The target was a bacterial ferrous iron transporter FeoA-like domain-containing protein.

Target sequence: MQMTMDELTVGQKGAVKAINAPKQLKRRLMDMGFTKGVGVEVVKMAPMGDPMEVSLRGYHLCLRKAEARAIELR

Starting nanobody, numbered sequentially along the chain: QLQLVESGGGLVQAGGSLRLSCTASGSVIGMGWFRQGPGKEREFVAYISLYFGSIYYADSVKGRFTISRDNAKNTLYLQMNSLKSEDTAVYYCAAQDASLSSYLVWGKGTRVTVSS

Predicted starting complex, target first:
């Protein structure tokens, strides 16, 4: 059972359950579109696992592993 | 602090072309364009990942818009061809800061008006 977004592999999908991060990082991740119930997918991953390219809300962005660790999935 | 300066907006006739520019003041790992039309929510237009080299377009602009980048000038471009009245919007440059957390920084926007 996957618990956080950094545990997904390329092609895997999830839905945001919660953001477990200090106030400022949580706000930034929510502003990037990571809000409760949003579907996410890991599209690409760097050889060292950081960064990753993800899709959500019809767009793509790069995401750091530490940020992905804060994103709890359902 | 990463800053973005957009330019190139204006009034153009339907079927015409326009090129938007966005210069970043610091290191970025991804850049893109979003737009907000009258009475509409902000929507994705195009994105380029500098790390992965990936390029993505919204379906509504595929084949008409081209995103590109001049690395030496740290400048993102959006070439908009075959413009339609539906493309009328404020276009926002967005970038992800490479030096810290990957979070979106927004430009002030540049207005594009497509007249029929």
């Amino acid at each position: 059972m996957q618990m956080t977004m950094d545990e997904l592999t390329v092609g895997q999908k999830g839905a945001v359950k919660a953001i477990n991060a200090p106030k400022q990082l949580k706000r930034r991740l929510m502003d990037m579109g990571f809000t409760k119930g949003v579907g996410v997918e890991v599209v690409k991953m760097a050889p060292m696992g950081d960064p990753m390219e993800v899709s959500l809300r019809g767009y793509h962005l790069c995401l750091r592993k530490a940020e992905a660790r804060a994103i709890e999935l359902r | 602090q990463l800053q973005l300066v957009e330019s190139g907006g204006g009034l153009v006739q339907a079927g015409g072309s326009l090129r938007l520019s966005c210069t970043a003041s610091g290191s970025v790992i991804g850049m893109g364009w979003f737009r907000q039309g009258p009475g509409k929510e902000r929507e994705f237009v195009a994105y380029i990942s500098l790390y992965f080299g990936s390029i993505y377009y919204a379906d509504s602009v595929k084949g008409r818009f081209t995103i590109s980048r001049d690395n030496a000038k740290n400048t993102l471009y959006l070439q908009m061809n075959s413009l339609k009245s539906e493309d009328t919007a404020v276009y926002y440059c967005a970038a992800q800061d490479a030096s810290l957390s990957s979070y979106l920084v927004w430009g002030k926007g540049t207005r594009v008006t497509v007249s029929s």

All structures and binding effects described here were predicted by computer, not measured.

## Step 1: Phe52Tyr, Ser102Gly

The binder's Phe52 lay against target residues Lys44, Met45, Ala46, Pro51, Met52, Glu53 and Cys62, while the backbone of Ser102 hydrogen-bonded to target Glu67. With both swaps, predicted binding was weaker, and the starting design remained the incumbent. Tyr52 hydrogen-bonded to the backbones of Ala46 and Pro51 but packed less widely, and Gly102 kept the Glu67 bond. The added hydroxyl may have spoiled a close fit.

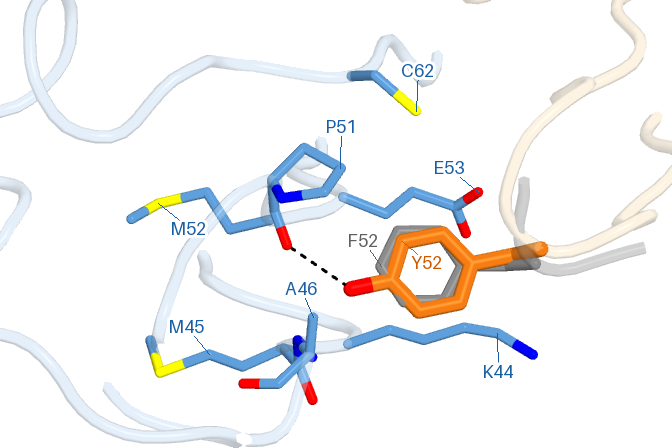
Phe52Tyr, with the old side chain in gray, the new one in orange and target residues including Lys44, Ala46 and Pro51 in blue. Dashes in these pictures mark polar contacts in a single prediction; the description keeps to bonds found in a majority of the models.

## Step 2: Val28Thr, Leu100Tyr, Ser102Pro

On the binder, Val28 had no lasting contact, Leu100 grazed target Arg64, and Ser102 bonded to target Glu67. Predicted affinity was lower, so the swaps were dropped. Thr28 and Tyr100 added little, while Pro102 rested on Arg64 and Glu67 without the hydrogen bond. Proline has no backbone NH to donate, which plausibly contributed.

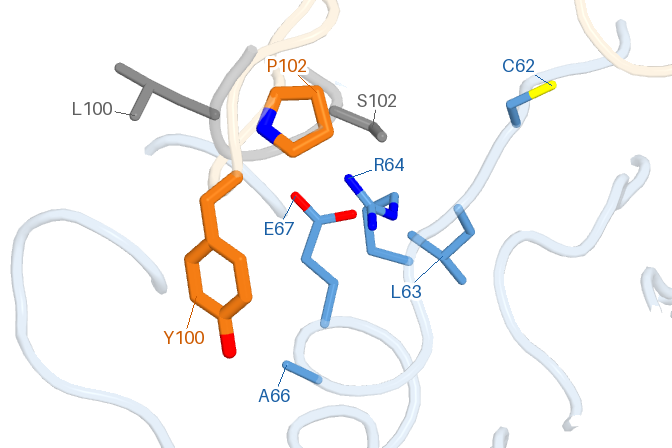
Ser102Pro and Leu100Tyr beside target Leu63, Arg64 and Glu67.

## Step 3: Tyr51Phe, Phe52Leu, Ser102Leu

The binder's Tyr51 covered target Ala46 and Pro51 alongside Phe52, and Ser102 held target Glu67. The modelled interaction got far weaker, and the incumbent stayed. The binder could not be placed reliably, leaving no contacts to interpret. Losing the broad ring at 52 was one possible cause.

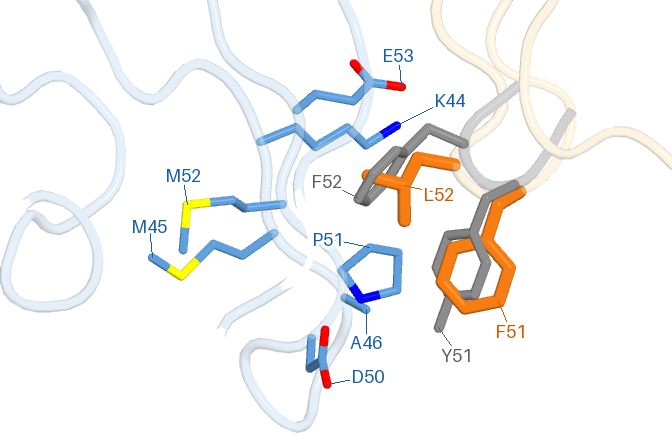
Phe52Leu and Tyr51Phe with target Lys44, Ala46, Pro51 and Glu53.

## Step 4: Ser54Tyr

The binder's Ser54 hydrogen-bonded to target Lys44 and Glu53. Tyrosine there was predicted to diminish binding and was rejected. It leaned on Lys44 but made neither bond, although binder Ser49 picked up one to Glu53. A short hydroxyl side chain apparently suited this charged pair better than a bulky ring.

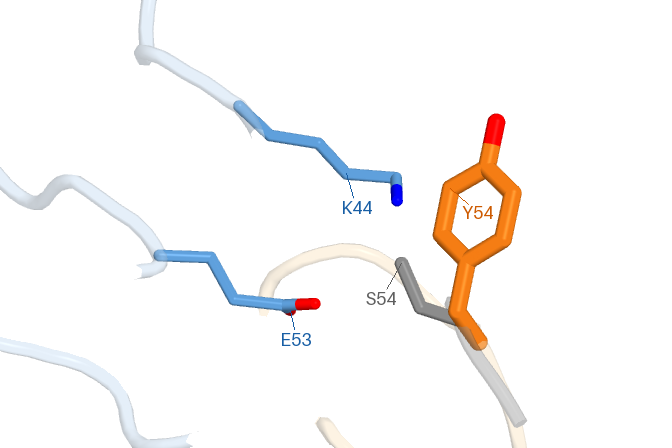
Ser54Tyr next to target Lys44 and Glu53.

## Step 5: Ser49Ile

The binder's Ser49 only just reached target Glu53 and Cys62. Predicted binding was stronger with isoleucine, and this design became the incumbent. Ile49 packed against Glu53, His60, Leu61 and Cys62 on the target's strands. The branched hydrophobic side chain probably filled space that serine had left open, outweighing contacts lost by binder Tyr47 (to His60 and Cys62) and Phe52 (to Cys62).

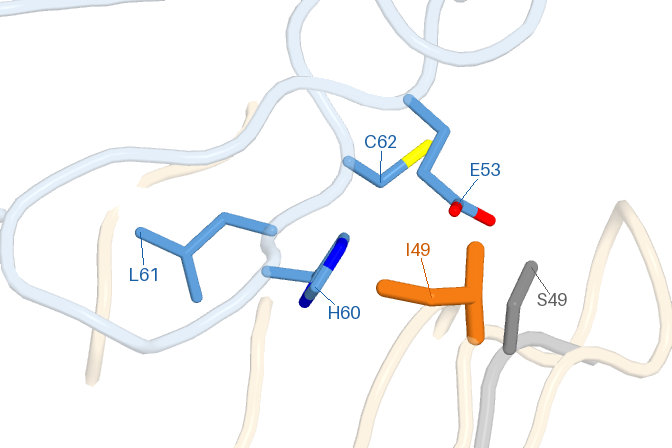
Ser49Ile with target Glu53, His60, Leu61 and Cys62.

## Step 6: Phe52Glu, Ser102Arg

The binder's Phe52 sat on the target patch around Met45 and Met52, and Ser102 now bonded to target Glu67 through both backbone and side chain. Predicted binding was greatly reduced, so neither swap was kept. No dependable complex emerged, but glutamate would likely be a poor substitute for a nonpolar ring beside the target's acidic Glu53.

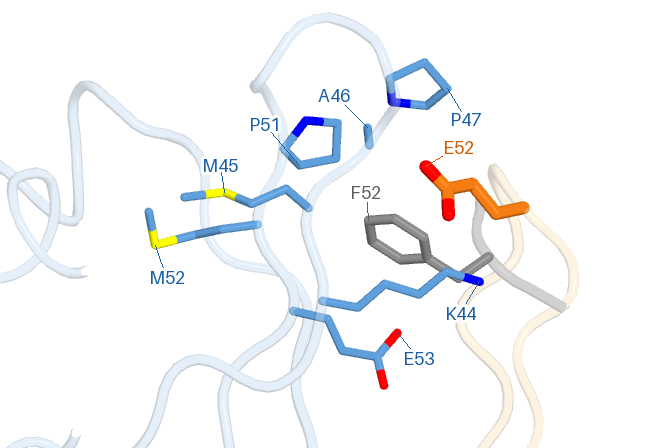
Phe52Glu among target Lys44, Met45, Met52 and Glu53.

## Step 7: Ile49Asn, Tyr51Leu

The binder's Ile49 spanned the target's strands, and Tyr51 touched target Ala46 and Pro51. This pair lowered predicted affinity and was discarded. Asn49 hydrogen-bonded to target Glu53 but gave up His60, Leu61 and Cys62, while Leu51 retained only Pro51. The new polar bond seemingly could not repay the lost packing.

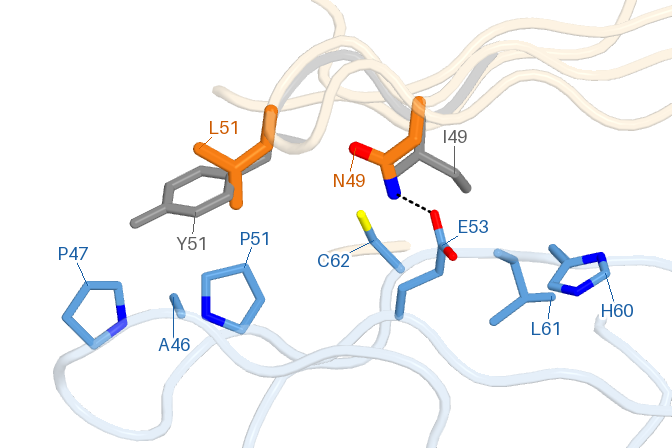
Ile49Asn and Tyr51Leu with target Ala46, Pro51, Glu53 and His60.

## Step 8: Phe52Lys, Ser102Phe, Tyr103Glu

In the incumbent, Phe52 occupied the target's Met45 patch, Ser102 bonded to target Glu67, and Tyr103 lay against target Arg28. Predicted binding was much weaker, and all three swaps were abandoned. Without a trustworthy pose, there was no telling whether Glu103 could pair with Arg28. Removing Phe52 was again a suspect.

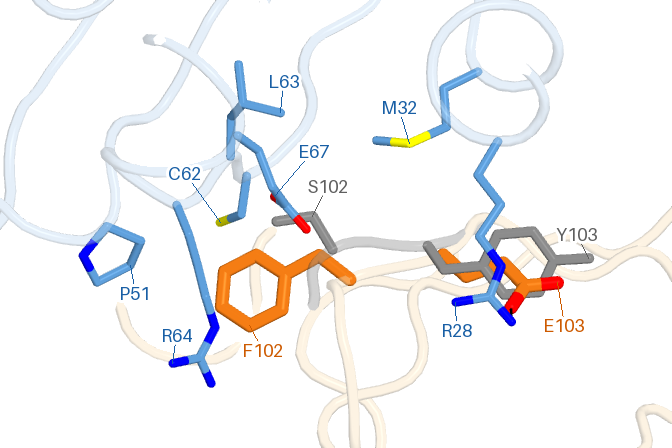
Ser102Phe and Tyr103Glu near target Arg28, Met32, Arg64 and Glu67.

## Step 9: Phe52Arg, Ser102Tyr

These swaps again replaced the binder's ring on the Met45 patch and its serine at target Glu67. Predicted affinity fell steeply, leaving the incumbent in place. Arg52 traded the packing for a hydrogen bond to the Met45 backbone. Tyr102 left Glu67 for target Pro51, Cys62, Leu63 and Arg64. Either loss could have been costly.

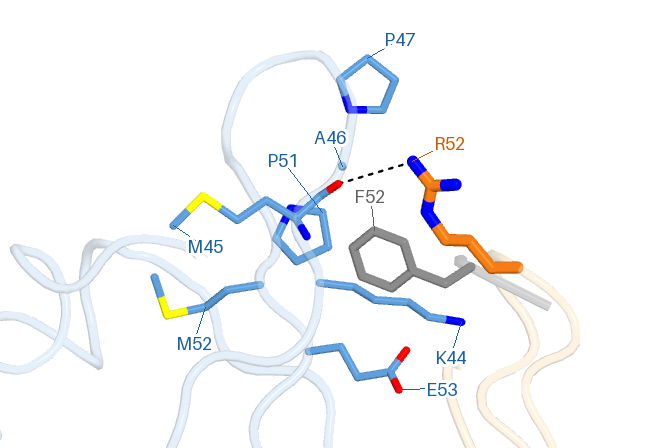
Phe52Arg with target Met45, Ala46, Pro51 and Glu53.

## Step 10: Leu100Ile, Tyr103Lys

The binder's Leu100 brushed target Arg64, and Tyr103 rested on target Arg28. Together the swaps were predicted to boost binding, and both joined Ile49 in the incumbent. Ile100 made only glancing contacts, while Lys103 packed against Arg28 despite their like charges. Nearby, binder Ala98 and Ser101 gained hydrogen bonds to Arg64, and Ser101 met target Leu63. The benefit may therefore have come from a better-seated loop, though neither swap could be credited alone.

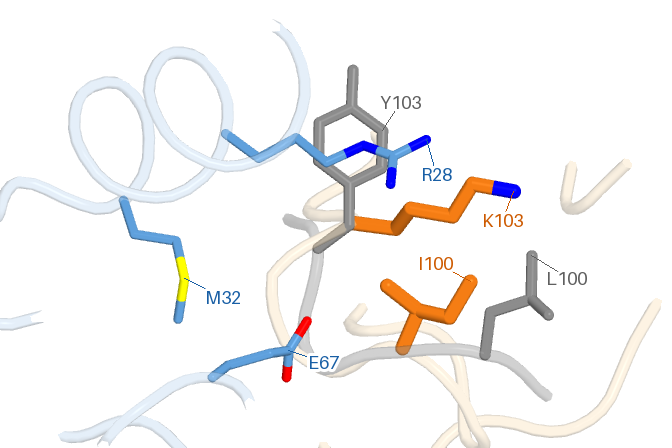
Tyr103Lys and Leu100Ile beside target Arg28, Met32 and Glu67.

## Step 11: Phe52His, Ala98Leu

The binder's Phe52 covered its usual patch, and the Ala98 backbone bonded to target Arg64. The modelled interaction weakened sharply, so the incumbent stood. Leu98 kept its bond and added packing on target Pro51 and Cys62. His52 hydrogen-bonded to target Glu53 but packed only on Lys44, suggesting that a smaller, polar ring could not replace phenylalanine.

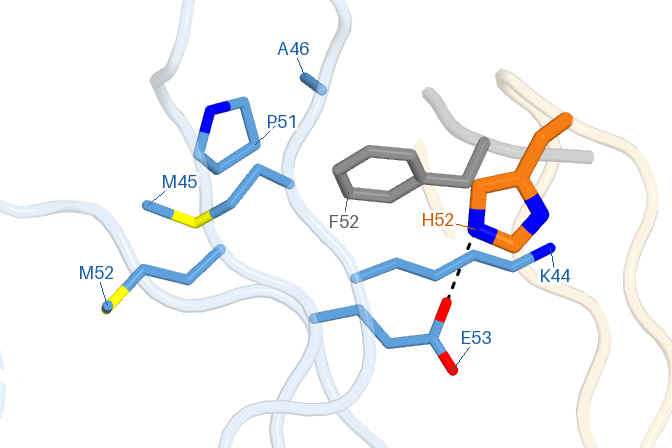
Phe52His with target Lys44, Met45, Pro51 and Glu53.

## Step 12: Ser101Ile

The binder's Ser101 touched target Leu63 and hydrogen-bonded to Arg64 and Glu67. Predicted binding was essentially unchanged, and serine was retained. Ile101 lost those bonds but packed along target Cys62, Leu63 and Arg64, while its neighbours gained contacts with target Arg28. The gains and losses probably cancelled.

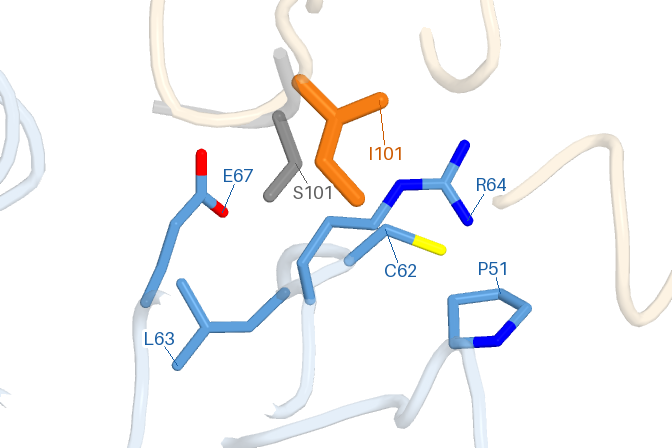
Ser101Ile near target Cys62, Leu63, Arg64 and Glu67.

## Step 13: Ser54Gly, Gln96Val, Ile100His

The binder's Ser54 bonded to target Lys44 and Glu53, Gln96 lay on target Leu61 and bonded to the Cys62 backbone, and Ile100 was peripheral. Predicted affinity was far lower, and the swaps were set aside. The binder's placement was uncertain. Glycine and valine cannot make side-chain hydrogen bonds, which offered a possible explanation.

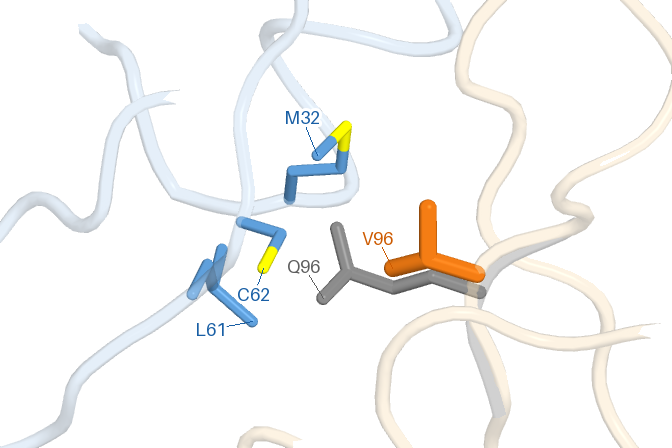
Gln96Val with target Met32, Leu61 and Cys62.

## Step 14: Ser99Lys, Ile100Gly, Ser101Leu

The binder's Ser99 and Ile100 skimmed the target, whereas Ser101 engaged target Leu63, Arg64 and Glu67. The combination was predicted to diminish binding severely and was not adopted. Lys99 found no stable partner, Gly100 bonded to Arg64 through its backbone, and Leu101 lay on target Leu25 and Glu67 without serine's hydrogen bonds. Since isoleucine had been tolerated at 101, extra flexibility from glycine or a shifted loop may have mattered more than those bonds.

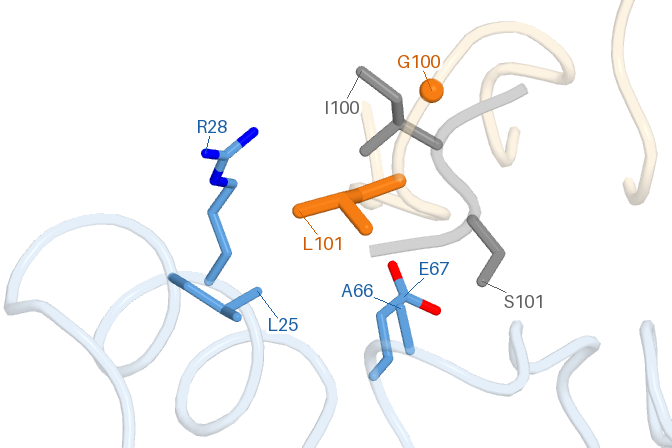
Ser101Leu and Ile100Gly near target Leu25, Arg28 and Glu67, with the old binder overlaid on the new pose.

## Step 15: Ser99Arg

The binder's Ser99 made only marginal contact with target Arg64. Arginine left predicted binding about the same, so the incumbent did not change. Arg99 likewise scarcely reached Arg64, suggesting that this side chain contributed little.

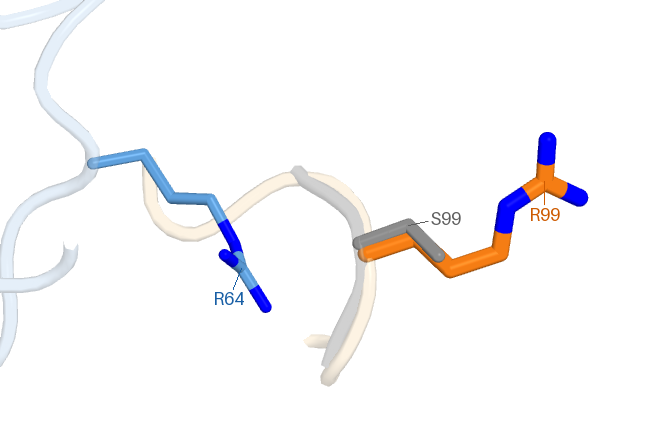
Ser99Arg beside target Arg64.

## Step 16: Tyr56His, Ser99Arg, Ser102Gly

The binder's Tyr56 packed on target Glu53 and His60 and hydrogen-bonded to Glu53. Ser99 grazed target Arg64, while Ser102 touched target Arg28 and Leu29 and bonded to Glu67. Predicted binding was improved, and all three swaps entered the incumbent. His56 kept only His60, Arg99 stayed peripheral, and Gly102 preserved the backbone bond to Glu67. Binder Ile100 and Ser101 gained contacts with Arg28, but Ser54 and Ser101 lost others. The contacts did not clearly explain the gain.

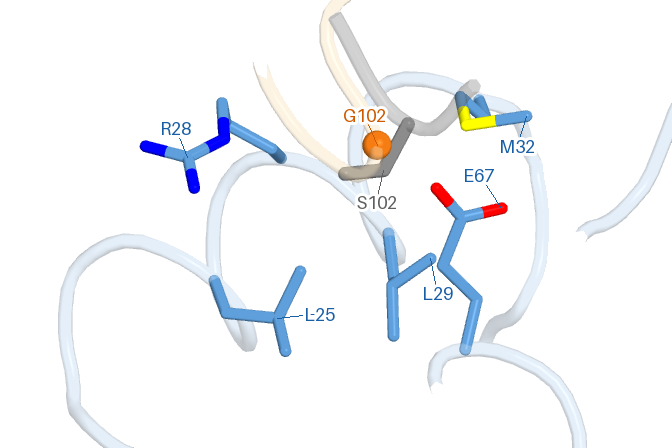
Ser102Gly with target Arg28, Leu29 and Glu67.

## What the predictions favored

The best design carried Ser49Ile, Tyr56His, Ser99Arg, Leu100Ile, Ser102Gly and Tyr103Lys. Its interface was modelled with confidence, and its predicted binding was far stronger than the starting nanobody's.

Best sequence: QLQLVESGGGLVQAGGSLRLSCTASGSVIGMGWFRQGPGKEREFVAYIILYFGSIHYADSVKGRFTISRDNAKNTLYLQMNSLKSEDTAVYYCAAQDARISGKLVWGKGTRVTVSS

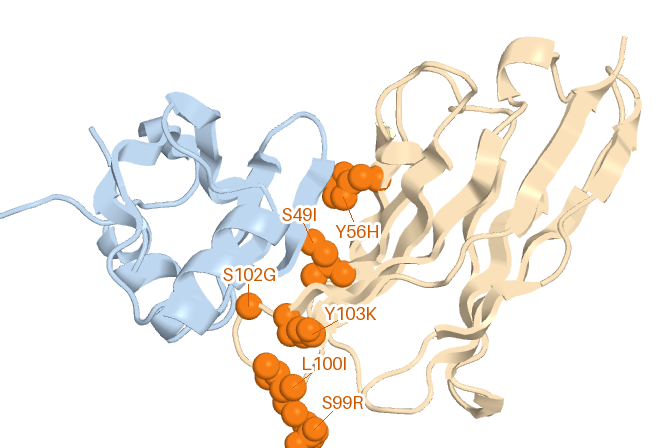
The whole final complex, with the target in pale blue, the binder in pale orange and the changed side chains as orange spheres.

The predictions favored nonpolar packing by the binder's Ile49 on the target's strands and by Phe52 on the patch around Met45 and Met52. Ile49 was the only gain isolated by a single swap. Every design lacking Phe52 fared worse, although each carried other swaps too. Around them, binder Tyr51 covered target Ala46 and Pro51, and Gln96 bonded to the target's Cys62 backbone. Binder Phe34 and Phe44 on target Tyr59, and Leu104 on target Met32, were never varied.

Elsewhere on the binder, the models preferred a small hydrogen-bonding side chain at 54 and serine or glycine at 102, with the backbone free to bond to target Glu67. Position 99 tolerated arginine, and 101 tolerated isoleucine. The changes to avoid appeared to be polar or charged replacements at 49 and 52, a bulky ring at 54, and proline or large side chains at 102.